# A nanobody against a CbiX/SirB domain

The starting design was a nanobody modelled across a helix and a neighbouring strand of its target, a CbiX/SirB N-terminal domain-containing protein from Gammaproteobacteria. All structures and outcomes here came from computation, not measurement. Numbering runs sequentially along each chain, without an antibody scheme.

Target: MKSLVIVAHGSRRQASNEEVKVLAAKVEQHLPSGFSGVKVAFLELASPSIEATIDACYEEGASEVVVLPYFLSEGTHVAKDVPSEVGKAMDKWPDKKIDIVPHIGSLDSMIDLILSVCTTAD

Starting design: QVQLQESGGGLVQAGGSLRLSCAASRSISWLPYINWYRQPPGMQRELVATIEYDGRTEYADSVKGRFTISRDRARNTVYLQMNSLKPEDTGVYYCNAERYESKSSKEKNYWGQGTQVTVSS

Predicted starting complex, target first:
């Protein structure tokens, strides 16, 4: 069974972090076969950390974790910091699988999402 | 710790093709870079191809259009498809994976033992 981990930057604004958690809860209601849950992790400024979240996934029985960087653009966080934090967990779980997929802002579906605001009418 | 094992090398005539495989001992789809290097006889090791965790690839100018790096995430394996081989492609080919260590900018590198590729004229 796979677990999805949505990784956000984290914010001192608590409402920002809660917005991501609400989104994750909605995503969990629509998970496809093969996925058992969704968790949210924060790179900094909020709990839980990426490492702690991945640990929890494997402790709960996931065989595989899929990490989605919840970033609009690829900066240092997507290129370096997220893989570095994932590596800390993977040092503890040598027999487990993990994928870091392309960040959310790079998905083709973002095109349709952006265009959907152009079709909204009064 | 990641252990890397190359295979698929051998003797081939110029113009021929080979596919090298790099099998990893564990999941490597989180590593920022996985590379192929080669060491021609009597020369320094040189970077040939790179695949990043998000699937982007880069190639040395000398192999562009002839070599393709790819990855099978399910099998923890990275490939180097080498087409239109030339005698100057002869050398030992090494699989390499890079990671960043937390709380430092240090890179850590994992290397395979290499596989010999010999292209005869």
């Amino acid at each position: 069974m796979k677990s999805l981990v949505i990784v956000a930057h984290g914010s001192r604004r608590q409402a920002s972090n809660e917005e991501v958690k609400v989104l994750a809860a909605k995503v969990e209601q629509h998970l496809p076969s093969g996925f058992s849950g969704v968790k949210v992790a924060f790179l900094e400024l909020a709990s839980p950390s990426i490492e702690a979240t991945i640990d929890a996934c494997y402790e709960e029985g996931a065989s595989e974790v899929v990490v989605l960087p919840y970033f609009l653009s690829e900066g240092t966080h997507v290129a370096k910091d997220v893989p570095s934090e994932v590596g800390k967990a993977m040092d503890k779980w040598p027999d487990k699988k993990i994928d870091i997929v392309p960040h959310i802002g790079s998905l083709d579906s973002m095109i349709d999402l952006i265009l959907s605001v152009c079709t909204t009418a009064d | 710790q990641v252990q890397l094992q190359e295979s698929g090398g051998g003797l081939v005539q110029a113009g021929g093709s080979l596919r090298l495989s790099c099998a990893a001992s564990r999941s490597i789809s989180w590593l920022p870079y996985i590379n192929w290097y080669r060491q021609p006889p009597g020369m320094q090791r040189e970077l040939v191809a790179t695949i990043e965790y998000d699937g982007r690839t880069e190639y040395a100018d000398s192999v562009k259009g002839r070599f393709t790096i790819s990855r099978d995430r399910a099998r923890n394996t990275v490939y180097l498809q080498m087409n239109s081989l030339k005698p100057e492609d002869t050398g030992v080919y090494y699989c390499n994976a890079e990671r960043y260590e937390s709380k430092s900018s240090k890179e850590k590198n994992y290397w395979g033992q290499g596989t010999q590729v010999t292209v005869s004229s």

In CDR1, W30 lay on a largely nonpolar patch of target V86, G87, M90, I98 and I100, while R26 and S27 hydrogen-bonded to the target backbone. Y53 of CDR2 rested against target I100, and framework R73 paired with target D99. CDR3 followed the helix, with R99 forming a salt bridge to target D91. Each mutant was compared with the best design up to that point, the working design.

## The helix face

E101→D shortened a CDR3 glutamate that only grazed target S84. The substitution was expected to leave binding about as it was, and was not kept. The aspartate also just brushed S84, suggesting that the acid's length mattered little.

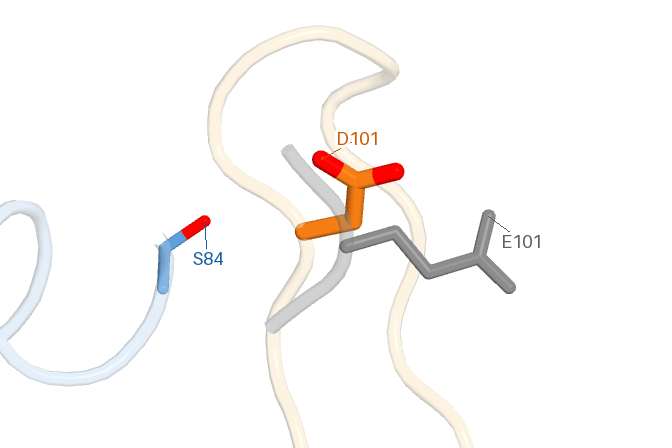
E101→D beside target S84, with the old side chain gray, the new one orange and the target blue. Here and below, any dashes link polar atoms that lie close in one sampled model; the text follows the consensus of the predictions, so the two can differ.

R26→L/W30→Y/Y53→N/S102→R changed all three loops. R26 had touched target M90 and P94, W30 the nonpolar patch, Y53 target V78 and I100, and S102 target S84, E85 and K88. The prediction was a regression from the working design. No reliable pose emerged; shrinking both aromatics may have cost nonpolar packing, but no substitution could be singled out.

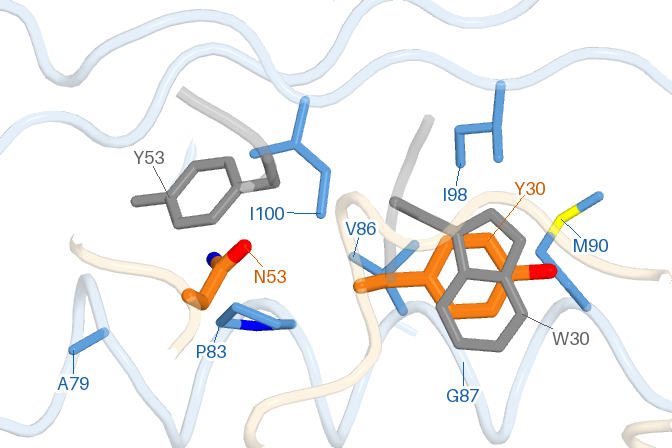
W30→Y/Y53→N among target A79, P83, V86, M90, I98 and I100.

P32→M replaced a CDR1 proline that scarcely reached target A79 and P83. With it in place, the binder was predicted to bind more tightly, and the mutant became the working design. M32 packed against target K80, while binder S29, Y53 and S102 gained hydrogen bonds and some packing was lost elsewhere. The longer nonpolar side chain probably reached the lysine's hydrocarbon stem, and removing proline may also have relaxed the loop.

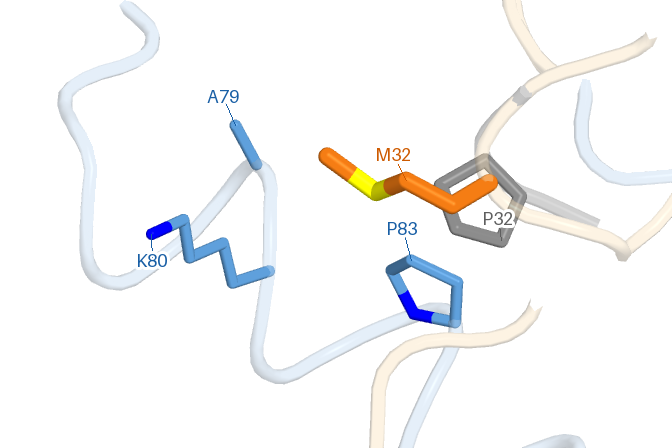
P32→M beside target A79, K80 and P83.

## The acidic surface and its surroundings

S102→R/N109→H replaced a serine now hydrogen-bonded to target D81 and S84, and an asparagine without steady contact. In the model, this mutant appeared to bind about as tightly as the working design, which stayed. R102 formed salt bridges with target E44, D81 and E85, while binder Y53 lost its bond to target A79. The cost of desolvating those charges may have offset their attraction.

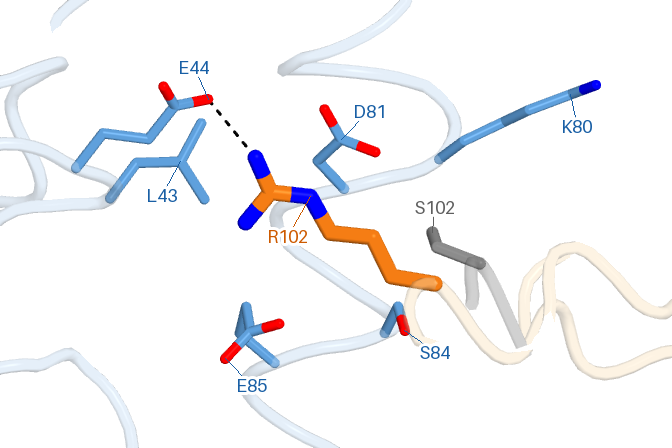
S102→R among target L43, E44, D81, S84 and E85.

R26→F/Y53→F/R99→N/S102→R altered residues hydrogen-bonded to the target: R26 to M90, Y53 to E74 and A79, R99 to G87, and S102 to D81 and S84. The set was expected to weaken binding greatly. It gave no dependable pose, though losing the tyrosine hydroxyl and R99's salt bridge to target D91 could have contributed.

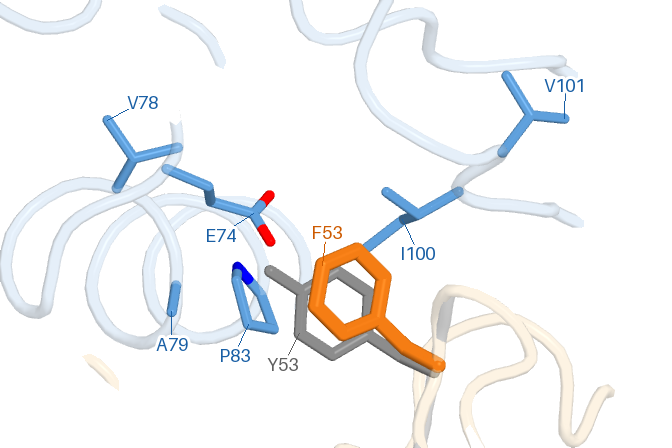
Y53→F, overlaid on the earlier design's pose, with target E74, V78, A79, P83 and I100.

S102→R then came alone, again replacing the serine bonded to target D81 and S84. The computed result was a large step back from the working design. The binder's placement was uncertain, so contacts offered no explanation, but the nearby acids were evidently not enough to make arginine favorable in this background.

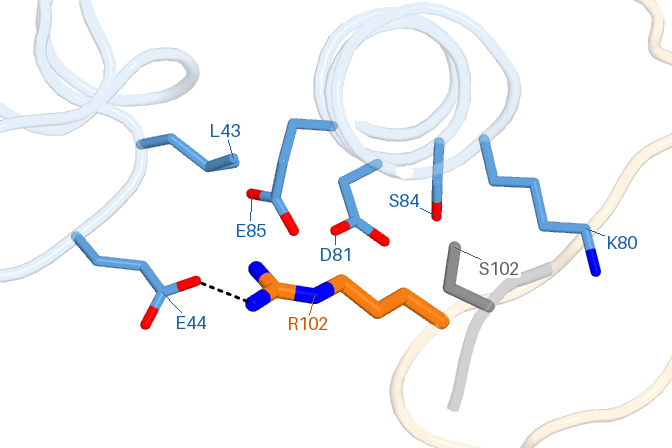
S102→R with target E44, K80, D81, S84 and E85.

R56→K/S102→R paired that substitution with a change to the CDR2 arginine bridging to target E74. With both in place, the binder was predicted to bind far more loosely. No clear pose formed, and because S102→R had fared as poorly alone, the lysine's effect remained unknown.

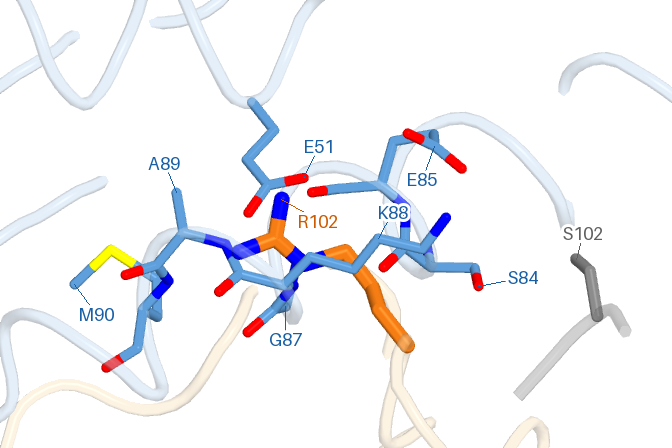
S102→R, overlaid on the earlier design's pose, with target S84, E85, G87 and K88.

S29→H/R56→Q replaced a serine bonded to the backbone of target I98 and the arginine paired with target E74. As modelled, this mutant looked likely to bind far less tightly than the working design. It could not be placed reliably; crowding at the strand and loss of the salt bridge were both plausible causes.

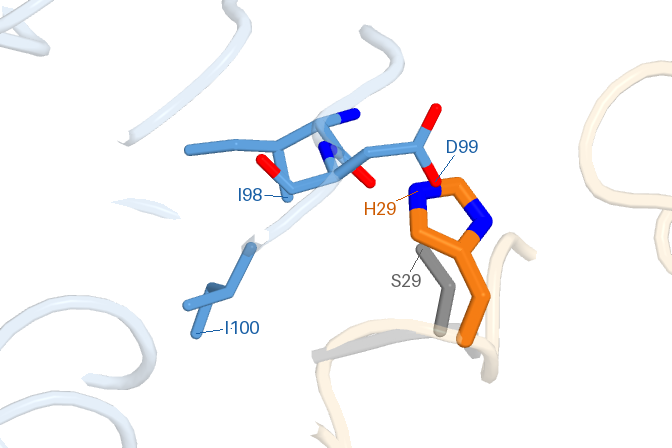
S29→H, overlaid on the earlier design's pose, with target I98, D99 and I100.

E52→S/S102→R changed the serine bonded to target D81 and S84, and a CDR2 glutamate that had begun near target E74 but now had no steady contact. The pair was expected to improve binding and was carried forward. R102 bridged to target E44, D81 and E85, binder D54 packed against target P102, and S52 made no lasting contact. Since the arginine alone had fared badly, E52→S made the difference in this background, perhaps by easing repulsion from an acidic surface, although it was never tried by itself.

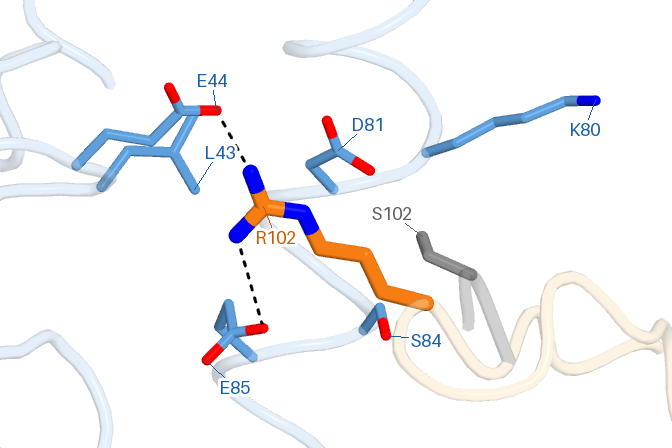
S102→R beside target L43, E44, K80, D81, S84 and E85.

E101→M put a nonpolar side chain in place of the glutamate grazing target S84. The prediction was a large regression from the working design. M101 likewise only skimmed S84, and the binder even gained contacts along the target strand, so the contacts did not explain the loss. As aspartate had been tolerated, negative charge or polarity may have mattered here.

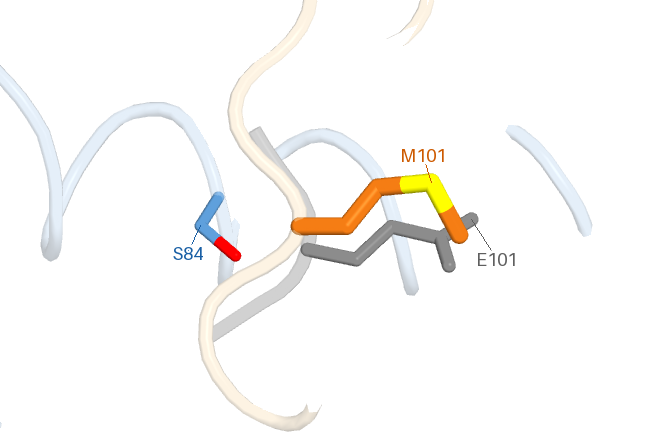
E101→M beside target S84.

## Between helix and strand

Y53→W/R102→Y replaced the tyrosine touching target V78, A79, P83 and I100, and the arginine paired with target E44, D81 and E85. Once both were introduced, the binder was predicted to bind more loosely. W53 occupied the tyrosine's patch, while Y102 kept contact with target D81 and S84 but formed no salt bridges. The lost charge was a possible cause.

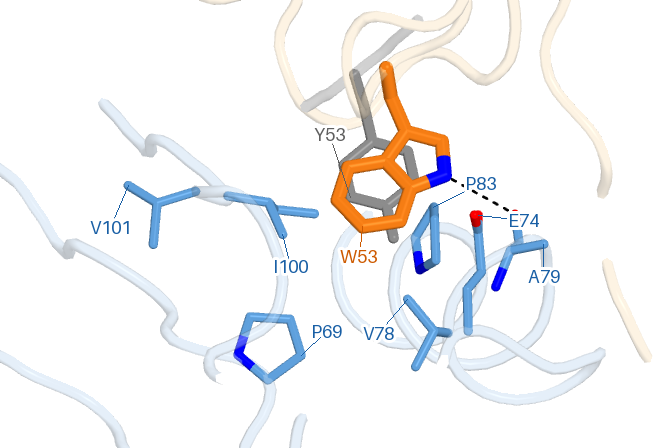
Y53→W among target E74, V78, A79, P83 and I100.

R26→L/M32→W changed an arginine that paired with target D91 and lay against P94, and a methionine now only brushing target A79 and K80. The calculation suggested much weaker binding than in the working design. Without a trustworthy pose, the lost salt bridge could not be distinguished from possible crowding by tryptophan.

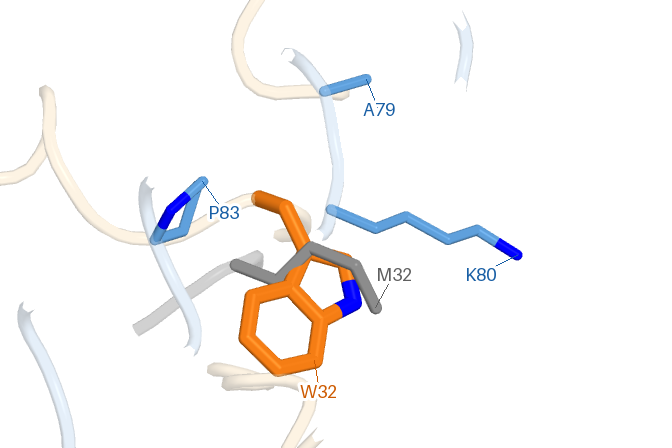
M32→W beside target A79, K80 and P83.

Y53→W alone enlarged the residue that packed against target A79, P83 and I100 and bonded to the V78 backbone. It was expected to leave binding roughly unchanged and was not kept. W53 covered similar ground and bonded to the backbone of target A79 instead. Either aromatic seemed acceptable, which pointed to R102→Y as the costly part of the earlier pair.

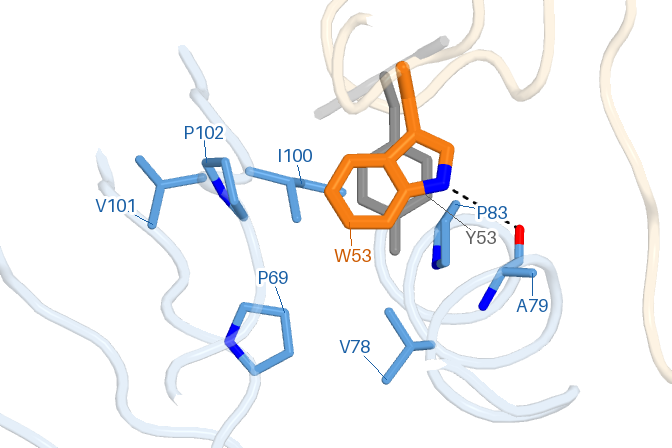
Y53→W among target V78, A79, P83, I100 and P102.

S29→K/Y53→L/R99→L/Y100→F altered the binder's contacts with, respectively, target I98, the patch around P83, D91, and K80 with S84. The computed outcome fell far below the working design. No convincing pose remained, and added bulk at the strand, a lost aromatic ring or a lost salt bridge could each have contributed.

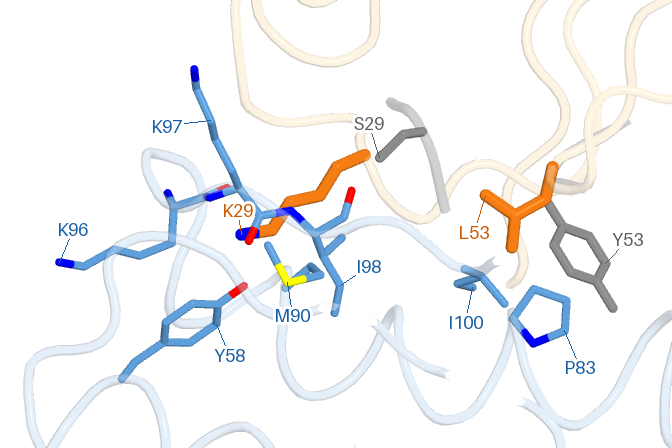
S29→K/Y53→L, overlaid on the earlier design's pose, with target P83, M90, K97, I98 and I100.

S27→T/R99→Q changed a serine lightly touching target P94, K96 and I98, and the arginine paired with target D91. Carrying both, the binder was predicted to bind much more loosely. Its position was unresolved. Neutral glutamine could not supply the salt bridge, a reason consistent with the other R99 mutants, though each carried additional substitutions.

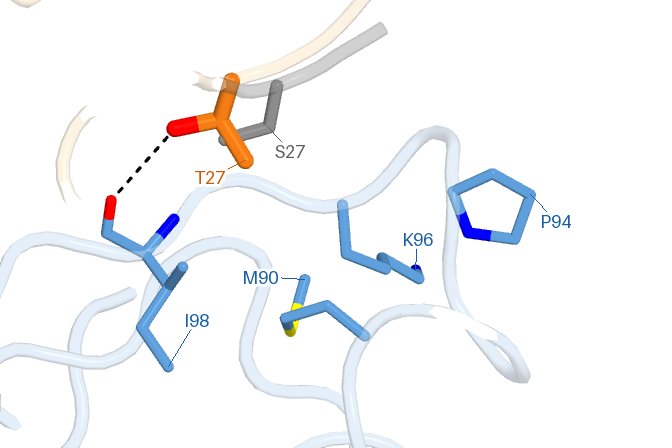
S27→T beside target M90, P94, K96 and I98.

## The lysines of the helix

M32→L exchanged the methionine brushing target A79 and K80 for a branched side chain. Taken alone, it was modelled as binding more tightly, and it entered the working design. L32 packed against target K80, while binder S27 and Y53 gained bonds to the backbone of target P94 and A79, respectively; Y53 gave up its bond to target V78. Leucine plausibly offered more reach than proline, less flexibility than methionine and less bulk than tryptophan.

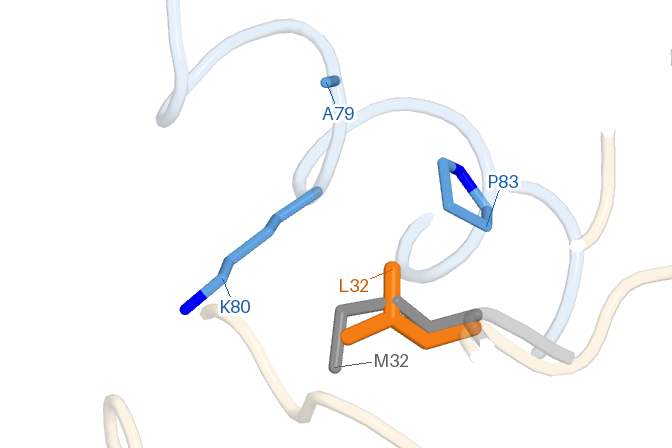
M32→L beside target A79, K80 and P83.

L31→M/K103→D/S105→G/K106→E changed binder residues with no steady target contact. The combination was expected to improve binding and was kept. D103 formed a salt bridge with target K88, despite lying near target E85, and binder R99 regained its bond to the backbone of target G87. The new charge pair was a plausible contributor, but no mutant separated it from the other substitutions.

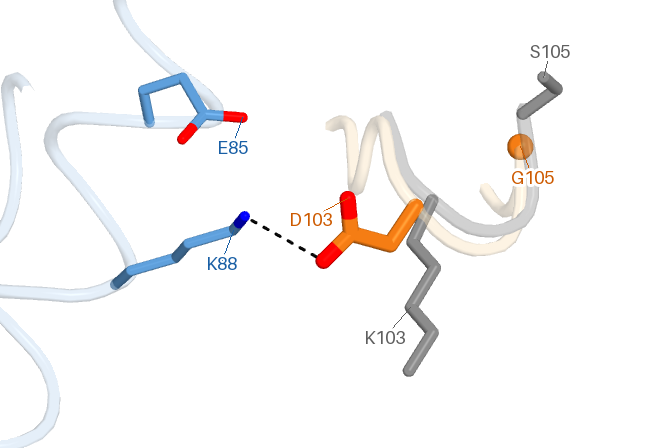
K103→D/S105→G with target E85 and K88.

## The whole interface

That mutant was the best overall, predicted to bind far better than the start through a confidently modelled interface. Relative to the starting design, it carried L31→M/P32→L/E52→S/S102→R/K103→D/S105→G/K106→E.

Final design: QVQLQESGGGLVQAGGSLRLSCAASRSISWMLYINWYRQPPGMQRELVATISYDGRTEYADSVKGRFTISRDRARNTVYLQMNSLKPEDTGVYYCNAERYERDSGEEKNYWGQGTQVTVSS

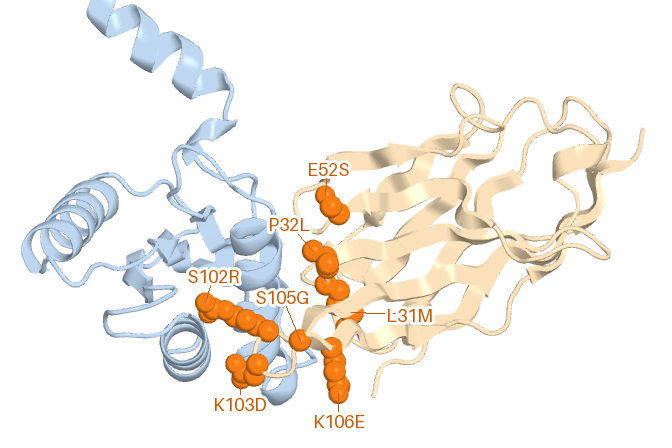
The final complex, with the target pale blue, the binder pale orange and side chains that differ from the start as orange spheres.

The predictions favored a nonpolar core on the binder: W30 against target V86, M90 and I98, tyrosine or tryptophan at 53 against target P83 and I100, and a medium-sized side chain at 32, preferably leucine, against target K80. Small serines at 27 and 29 supplied hydrogen bonds to the target backbone.

Around that core, they favored complementary charges: binder R26 and R99 facing target D91, R73 facing target D99, and possibly D103 facing target K88. Binder R102 suited target E44, D81 and E85, but brought a predicted gain only alongside serine at 52, and position 101 did best when acidic. The clearest things to avoid were methionine at 101 and arginine at 102 on its own. Mutants that removed R26 or R99, enlarged S27 or S29, or shrank the core aromatics also fared poorly, though those warnings rested on combined substitutions.